The target is a Mut7-C RNase domain-containing protein from Nitrososphaeria, and the binder is a 92-residue minibinder. All structures and binding effects described here are predicted by computation, and none has been measured.

Target sequence: MNRPKFIVDCMGGNIAKKLRIMGFDTEFWLDASDAFLIERSYHEHMLLVTRDRGLYLRVSKSSTKGLLLPDEDEVKNLVFILERCDIKHINPVPNLNTRCTICNGNIKKLDKTRLSNPIPKKVYEKINAIYECSKCSKVYWEGTHVENINKLIDNINRLLGR

Starting binder sequence: NEDEEIEEELEELVEILRERLKKELGIEVERLEVTLERDDDGNRFLDVRIEADDLTDKQLREIAKIIRELLKEMGNPLFEGAPIRLGFDFYN

In silico complex, binder last:
Amino acid sequence: MNRPKFIVDCMGGNIAKKLRIMGFDTEFWLDASDAFLIERSYHEHMLLVTRDRGLYLRVSKSSTKGLLLPDEDEVKNLVFILERCDIKHINPVPNLNTRCTICNGNIKKLDKTRLSNPIPKKVYEKINAIYECSKCSKVYWEGTHVENINKLIDNINRLLGR
Amino acid sequence: NEDEEIEEELEELVEILRERLKKELGIEVERLEVTLERDDDGNRFLDVRIEADDLTDKQLREIAKIIRELLKEMGNPLFEGAPIRLGFDFYN
Repeated sequence: MNRPKFIVDCMGGNIAKKLRIMGFDTEFWLDASDAFLIERSYHEHMLLVTRDRGLYLRVSKSSTKGLLLPDEDEVKNLVFILERCDIKHINPVPNLNTRCTICNGNIKKLDKTRLSNPIPKKVYEKINAIYECSKCSKVYWEGTHVENINKLIDNINRLLGR
Repeated sequence: NEDEEIEEELEELVEILRERLKKELGIEVERLEVTLERDDDGNRFLDVRIEADDLTDKQLREIAKIIRELLKEMGNPLFEGAPIRLGFDFYN
């Protein structure tokens, strides 16, 4: 797989959430030592993303790769990361690369009549496409959150120099 | 067995954590799970799954602090010092 994987320390929760939503395999560690993050980043071939200059300096002396986020807003930080990964475009979500926000599992498209878990009847009657996590069975459908995420993606694509 | 005892301890932690999040931080969670996991090399970590709206980075740091306090009070060496990972939880 040529898509980058990310590991994010405790100061980047919102960044980690957005990277995962955009389809990147992303780990967010609430509480882990610098040594643990560096070692895991190396062994799992992840790009370590941090706001902590001390951690970044340790990464620069190690065998793994890291990014030090600038002191900017969320959108600019996401663009910074994507540019450093030579990514020029993010597809709207959901798509075949979208990952479960709960467990990072793969999302599969389903016929809504085959759902493992019930969804609200109003939603069932309105939706064209439904998705289910293959690991934890969380059900996803296109709603307001998806619309807002795709607006964010539009902004990111604009800034990536479209 | 030991796996069942670990699960029971973590379920008790989840119940207490849910109450503290509500009382101390004003955070209502729809889903909260904590499990003890092992990577491919057998290293232990705690995996936390929270389904709640709009958690800030400050709130996430406070949650981590509360979890560490609760784990210390439990005194189980399997949890002590284990790194804590967060699963993301509000995509609908």

The site centres on a target strand running from E27 to D31. Around it lie helical residues, including G13, N14 and K17 on one flank and F36, R40 and H43 on the other, together with a patch around I102 and K138. The starting design lays its third strand along the target strand and serves as the first lead.

## Trial 1: D41Q

Of the starting design and the D41Q variant, the variant is the better predicted binder. In its binder loop, D41 has no stable contact with the target, whereas Q41 rests against target H43 and hydrogen-bonds to it. The longer, neutral amide probably provides the necessary reach. The variant becomes the current lead.

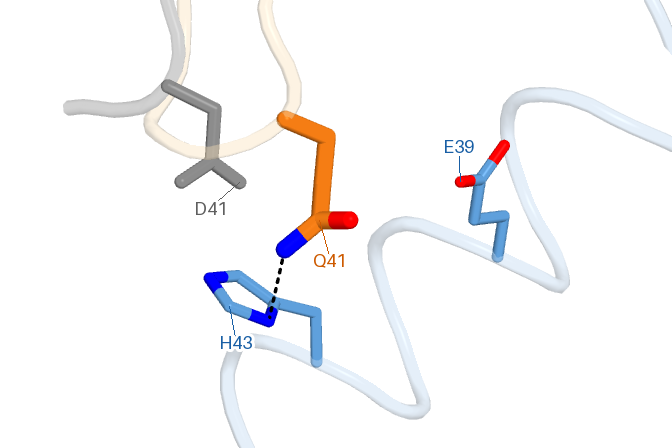
D41Q near target E39 and H43, with the old side chain in gray, the new one in orange and target residues in blue. Here and below, any dashes link polar atoms that lie close in one sampled model; the discussion ignores those that don't recur across predictions.

## Trial 2: R49E, A52S and R85K

Our model suggests that R49E, A52S and R85K together enhance recognition of the target. On the binder's second strand, E49 packs against target I102, which R49 only grazes. Loop position 52 has no stable target contact either way. On the third strand, K85 stays against target W29 and near the like-charged R40, but lacks arginine's salt bridge to E27.

Elsewhere, the binder's L55 backbone gains a hydrogen bond to target N14, and binder F88 settles against G13 and N14, while F90 leaves target I21. No single replacement can be credited, and all three are carried forward.

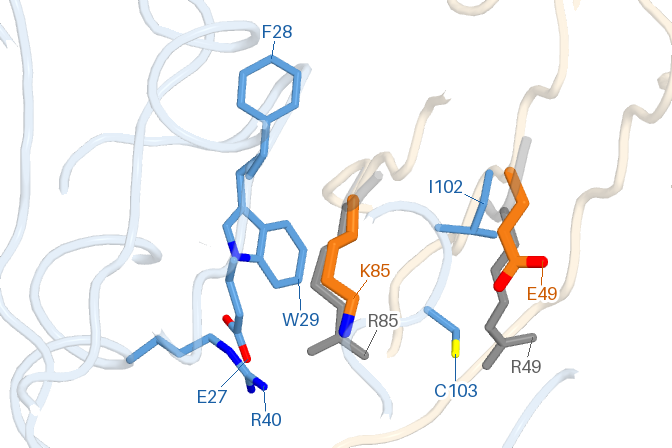
R85K and R49E with target E27, F28, W29, R40, I102 and C103.

## Trial 3: L60A

The L60A variant, set against the current lead, is predicted to be a much weaker binder. L60, on the binder's second helix, packs against target F28, while alanine only brushes L30. Binder L55, D57 and F88 also lose contacts with target N14, suggesting that leucine's bulk helps seat this whole region. L60 stays.

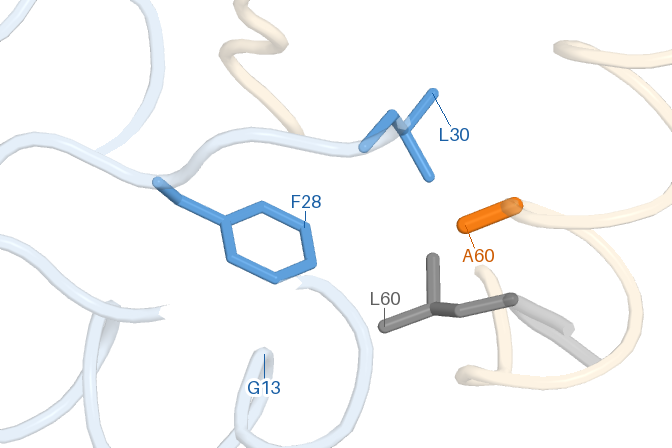
L60A with target G13, F28 and L30.

## Trial 4: R68M

R68M, compared with the current lead, produces far looser modelled binding. R68, also on the second helix, lies against target D31 and forms a salt bridge with it. Methionine keeps the packing but cannot pair with the charge, and binder L60 loses contact with target F28. A long side chain alone appears insufficient, and R68 stays.

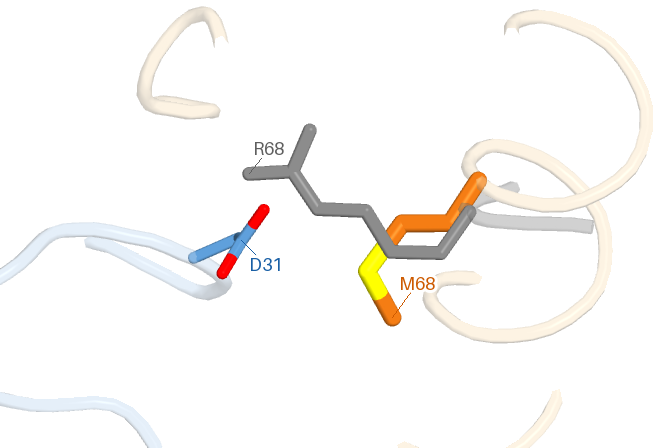
R68M beside target D31.

## Trial 5: I84R

Predicted binding strength for the I84R variant is far lower than for the current lead. I84, on the third strand, packs against target L30 and D31 and shares backbone hydrogen bonds with them. The variant cannot be placed reliably on the target, so its contacts are unknown. A long, charged side chain plausibly disturbs the close fit that strand pairing needs. I84 is retained.

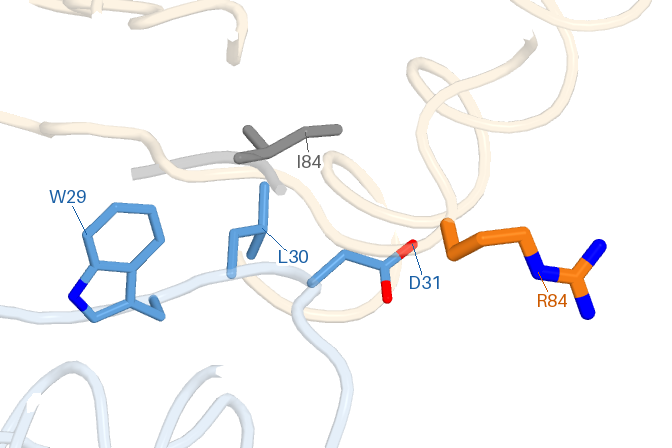
I84R, overlaid on the earlier design's pose, with target W29, L30 and D31.

## Trial 6: L86M

Between the current lead and the L86M variant, the model favors the variant as a binder. Both third-strand residues hydrogen-bond to the backbone of target F28 and pack against F28 and L30. The differences lie nearby, where binder K85 gains a salt bridge to target E27 and binder D89 meets target K17. Flexible, unbranched methionine may let the strand settle more comfortably. L86M joins the lead.

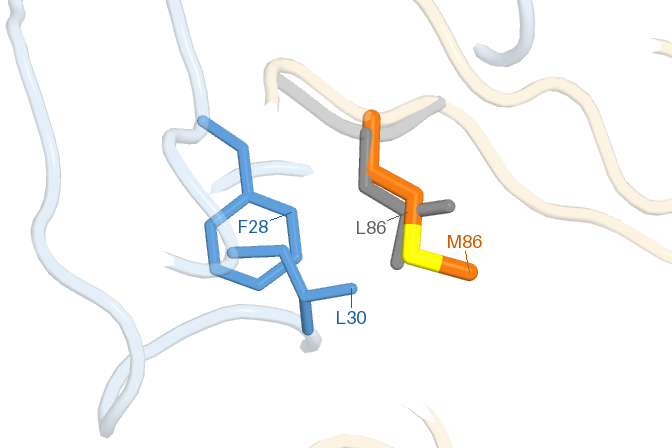
L86M against target F28 and L30.

## Trial 7: D57R, K85I and M86I

Our model suggests that D57R, K85I and M86I together severely hinder recognition of the target. In the lead, D57 on the second helix hydrogen-bonds to the backbone of target G13 and N14, which suits a small carboxylate and is hard for arginine to imitate. K85I removes the charge that pairs with target E27, and M86I puts a branched side chain against F28. No dependable pose emerges, the causes cannot be separated, and the lead stands.

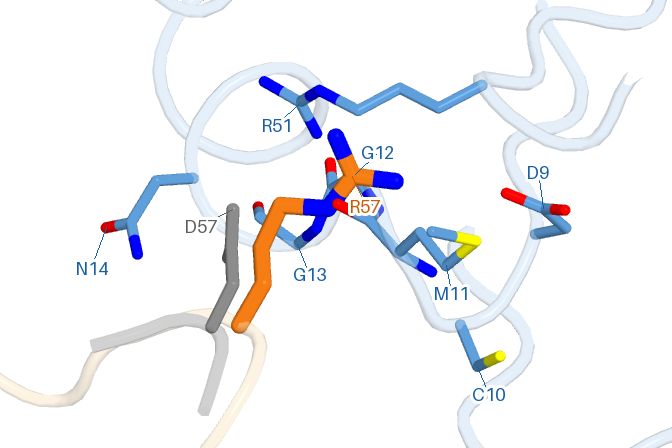
D57R, overlaid on the earlier design's pose, with target D9 through N14 and R51.

## Trial 8: D54Q, K85A and F88W

The variant with D54Q, K85A and F88W is expected to bind much more weakly than the current lead. Loop residue 54 loses a marginal contact with target K17. A85 still touches target W29 but gives up E27. On the third strand, W88 keeps target N14 and K17 but loses G13 and F28, perhaps because its larger ring fits poorly. Any of these losses could contribute, and none of the replacements is kept.

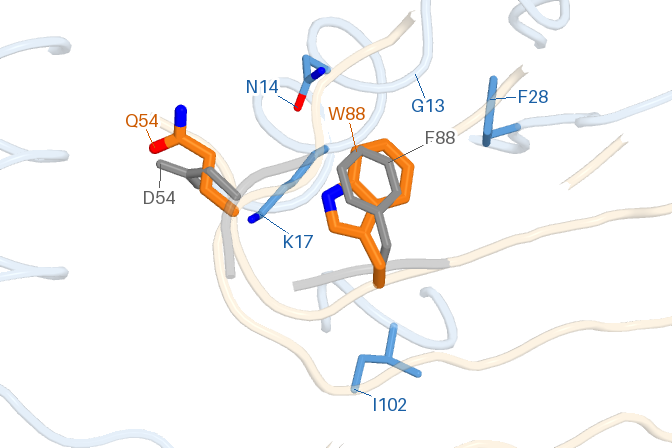
F88W and D54Q with target G13, N14, K17, F28 and I102.

## Trial 9: R68D

R68D produces much looser predicted binding than the current lead. Packing and a salt bridge with target D31 give way to a negative charge beside another negative charge. Together with R68M, this points to a need for positive charge here. R68 again stays.

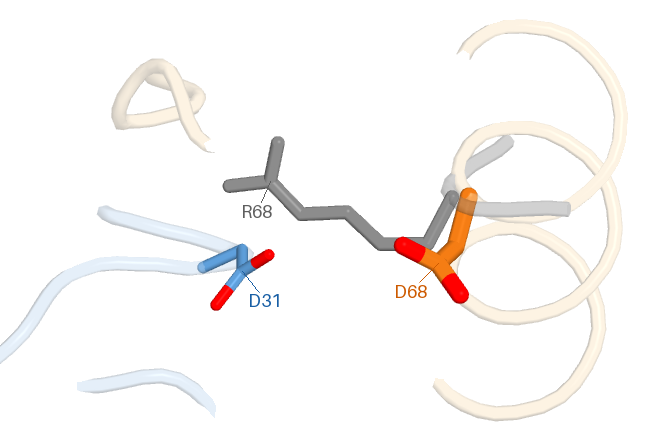
R68D beside target D31.

## Trial 10: D40N, D57W and D89N

Computed binding strength with D40N, D57W and D89N is far below that of the current lead. D40N removes a binder loop charge close to target E44, in principle a relief. However, D57W removes the carboxylate that engages target G13 and N14. D89N neutralizes a third-strand residue that forms a salt bridge with target K17 and hydrogen-bonds to T101. The variant's placement is uncertain and the individual effects are unresolved, so the lead is unchanged.

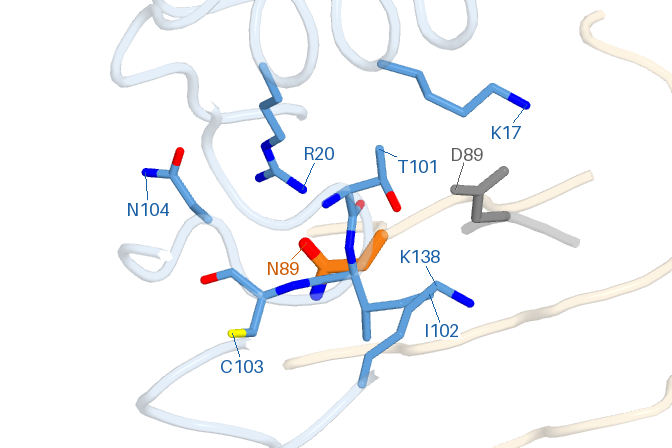
D89N, overlaid on the earlier design's pose, with target K17, R20, T101 through N104 and K138.

## Trial 11: R68Y, K85V and M86Y

Of the current lead and the variant with R68Y, K85V and M86Y, the lead is by far the better predicted binder. The replacements remove the charges that pair with target D31 and E27 and introduce a bulky ring beside F28 and L30. The model finds no convincing arrangement of the complex. Losing R68 could be enough, given the earlier trials, but is not isolated here. The variant is dropped.

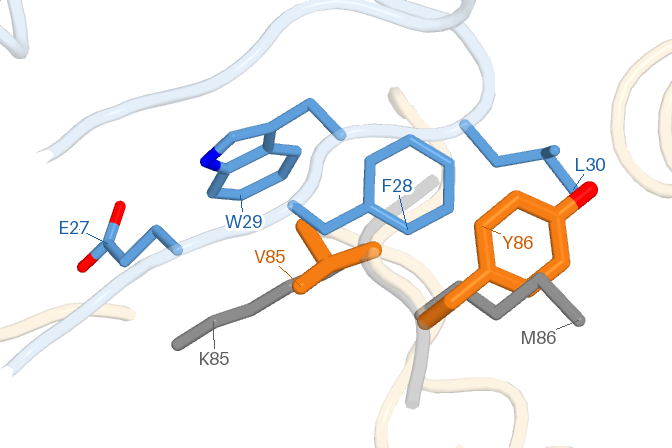
K85V and M86Y, overlaid on the earlier design's pose, with target E27, F28, W29 and L30.

## Trial 12: Q41T

Our model suggests that Q41T greatly hinders recognition of the target. Both residues pack against target H43, so the local contacts do not explain the result. Farther away, binder L55, D57 and F88 lose contacts with target N14, while F88 gains T101 and binder Y91 gains T98 and Y140. The binder may have shifted to a less favorable seat. Q41 stays.

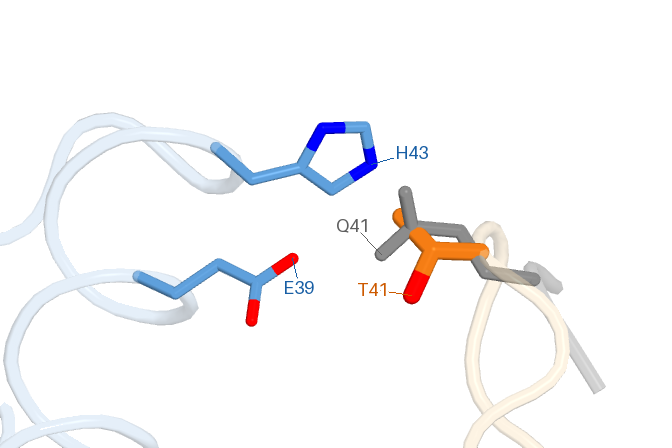
Q41T near target E39 and H43.

## Trial 13: F45Y, D57A and F90I

The variant with F45Y, D57A and F90I, set against the current lead, is a far weaker binder in the model. Y45 preserves the second strand's packing on target W29, but A57 loses the hydrogen bonds to G13 and N14. Loop residue 90 trades target H145 and a backbone hydrogen bond to K138 for contact with K17. Binder D89 moves from K17 to a salt bridge with K138. Loss of D57 is a plausible but unisolated cause, and the lead stands.

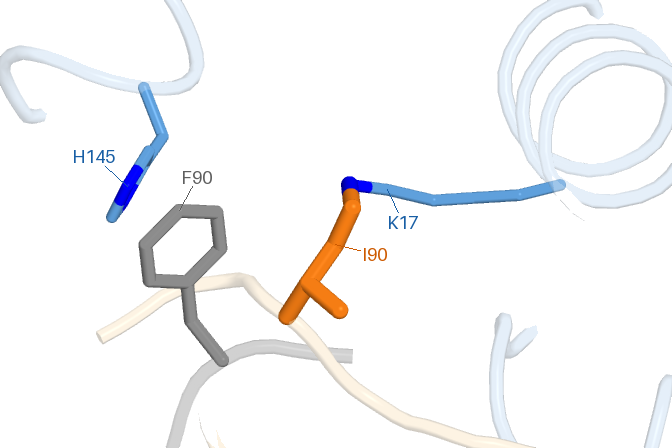
F90I with target K17 and H145.

## Trial 14: P83I

P83I, compared with the current lead, produces much looser computed binding. Either residue, in the loop before the third strand, packs against target W29, A32 and F36. Binder N43 gains contact with F36, but R68 loses its packing on target D31 and D89 its packing on K17. Proline's rigidity may position the strand in a way that hydrophobic bulk cannot. P83 is retained.

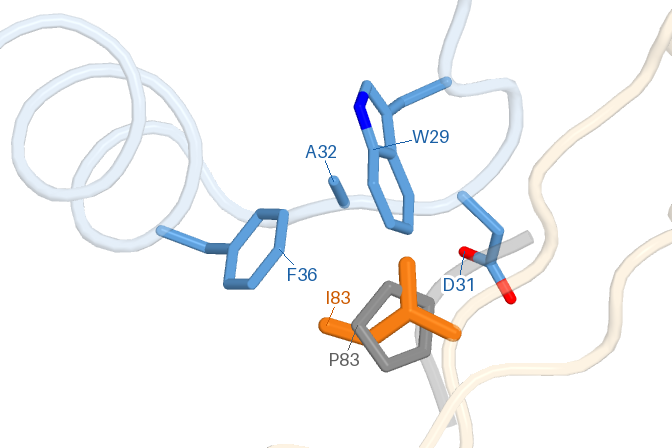
P83I with target W29, D31, A32 and F36.

## Trial 15: M86F

Predicted binding strength for the M86F variant is much lower than for the current lead. Phenylalanine keeps the backbone pairing with target F28 and the packing on F28 and L30. Binder Q41 gains a hydrogen bond to target H43, but E51 loses its packing on I102 and D57 its bond to G13. The rigid ring may be too bulky for a space that accepts leucine and methionine. M86 stays.

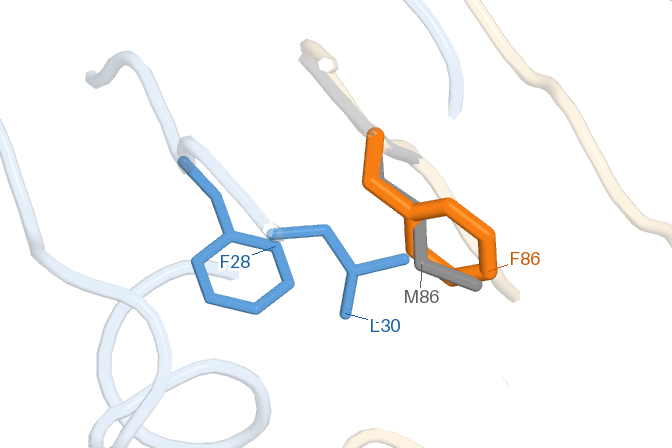
M86F against target F28 and L30.

## Trial 16: K85R

Of the current lead and the K85R variant, neither is clearly the better predicted binder. Both side chains pack against target E27 and W29, form a salt bridge with E27 and lie near R40. Either long, positive residue appears to serve, and K85 is kept.

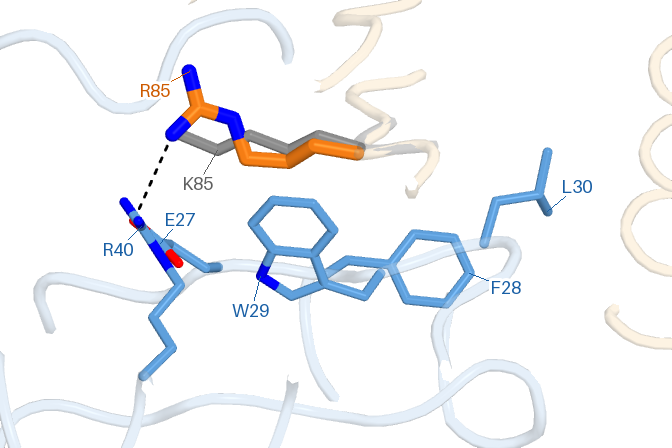
K85R with target E27, F28, W29, L30 and R40.

## Final design and target preferences

The best design is the trial 6 lead, carrying D41Q, R49E, A52S, R85K and L86M. It is predicted to bind far better than the starting design, with a confidently modelled interface.

Final binder sequence: NEDEEIEEELEELVEILRERLKKELGIEVERLEVTLERDDQGNRFLDVEIESDDLTDKQLREIAKIIRELLKEMGNPLFEGAPIKMGFDFYN

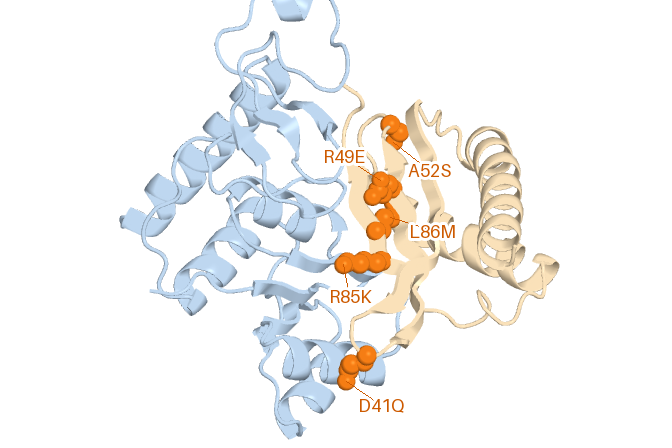
The final complex, with the target in pale blue, the binder in pale orange and side chains that differ from the start as orange spheres.

The predictions favor a binder strand paired with target F28, L30 and D31, with proline at binder position 83, isoleucine at 84 and methionine at 86. L60 adds hydrophobic packing on target F28. Around this core, they favor arginine at 68 for target D31, lysine or arginine at 85 for E27, and glutamine at 41 beside H43. Binder D57, F88 and D89 engage the target's G13, N14 and K17 flank, although they are tested only in combined replacements.

The predictions disfavor shrinking L60, removing or reversing the charge at 68, and placing arginine at 84 or phenylalanine at 86. They also disfavor isoleucine at 83 and threonine at 41, where local contacts survive but others across the interface are lost.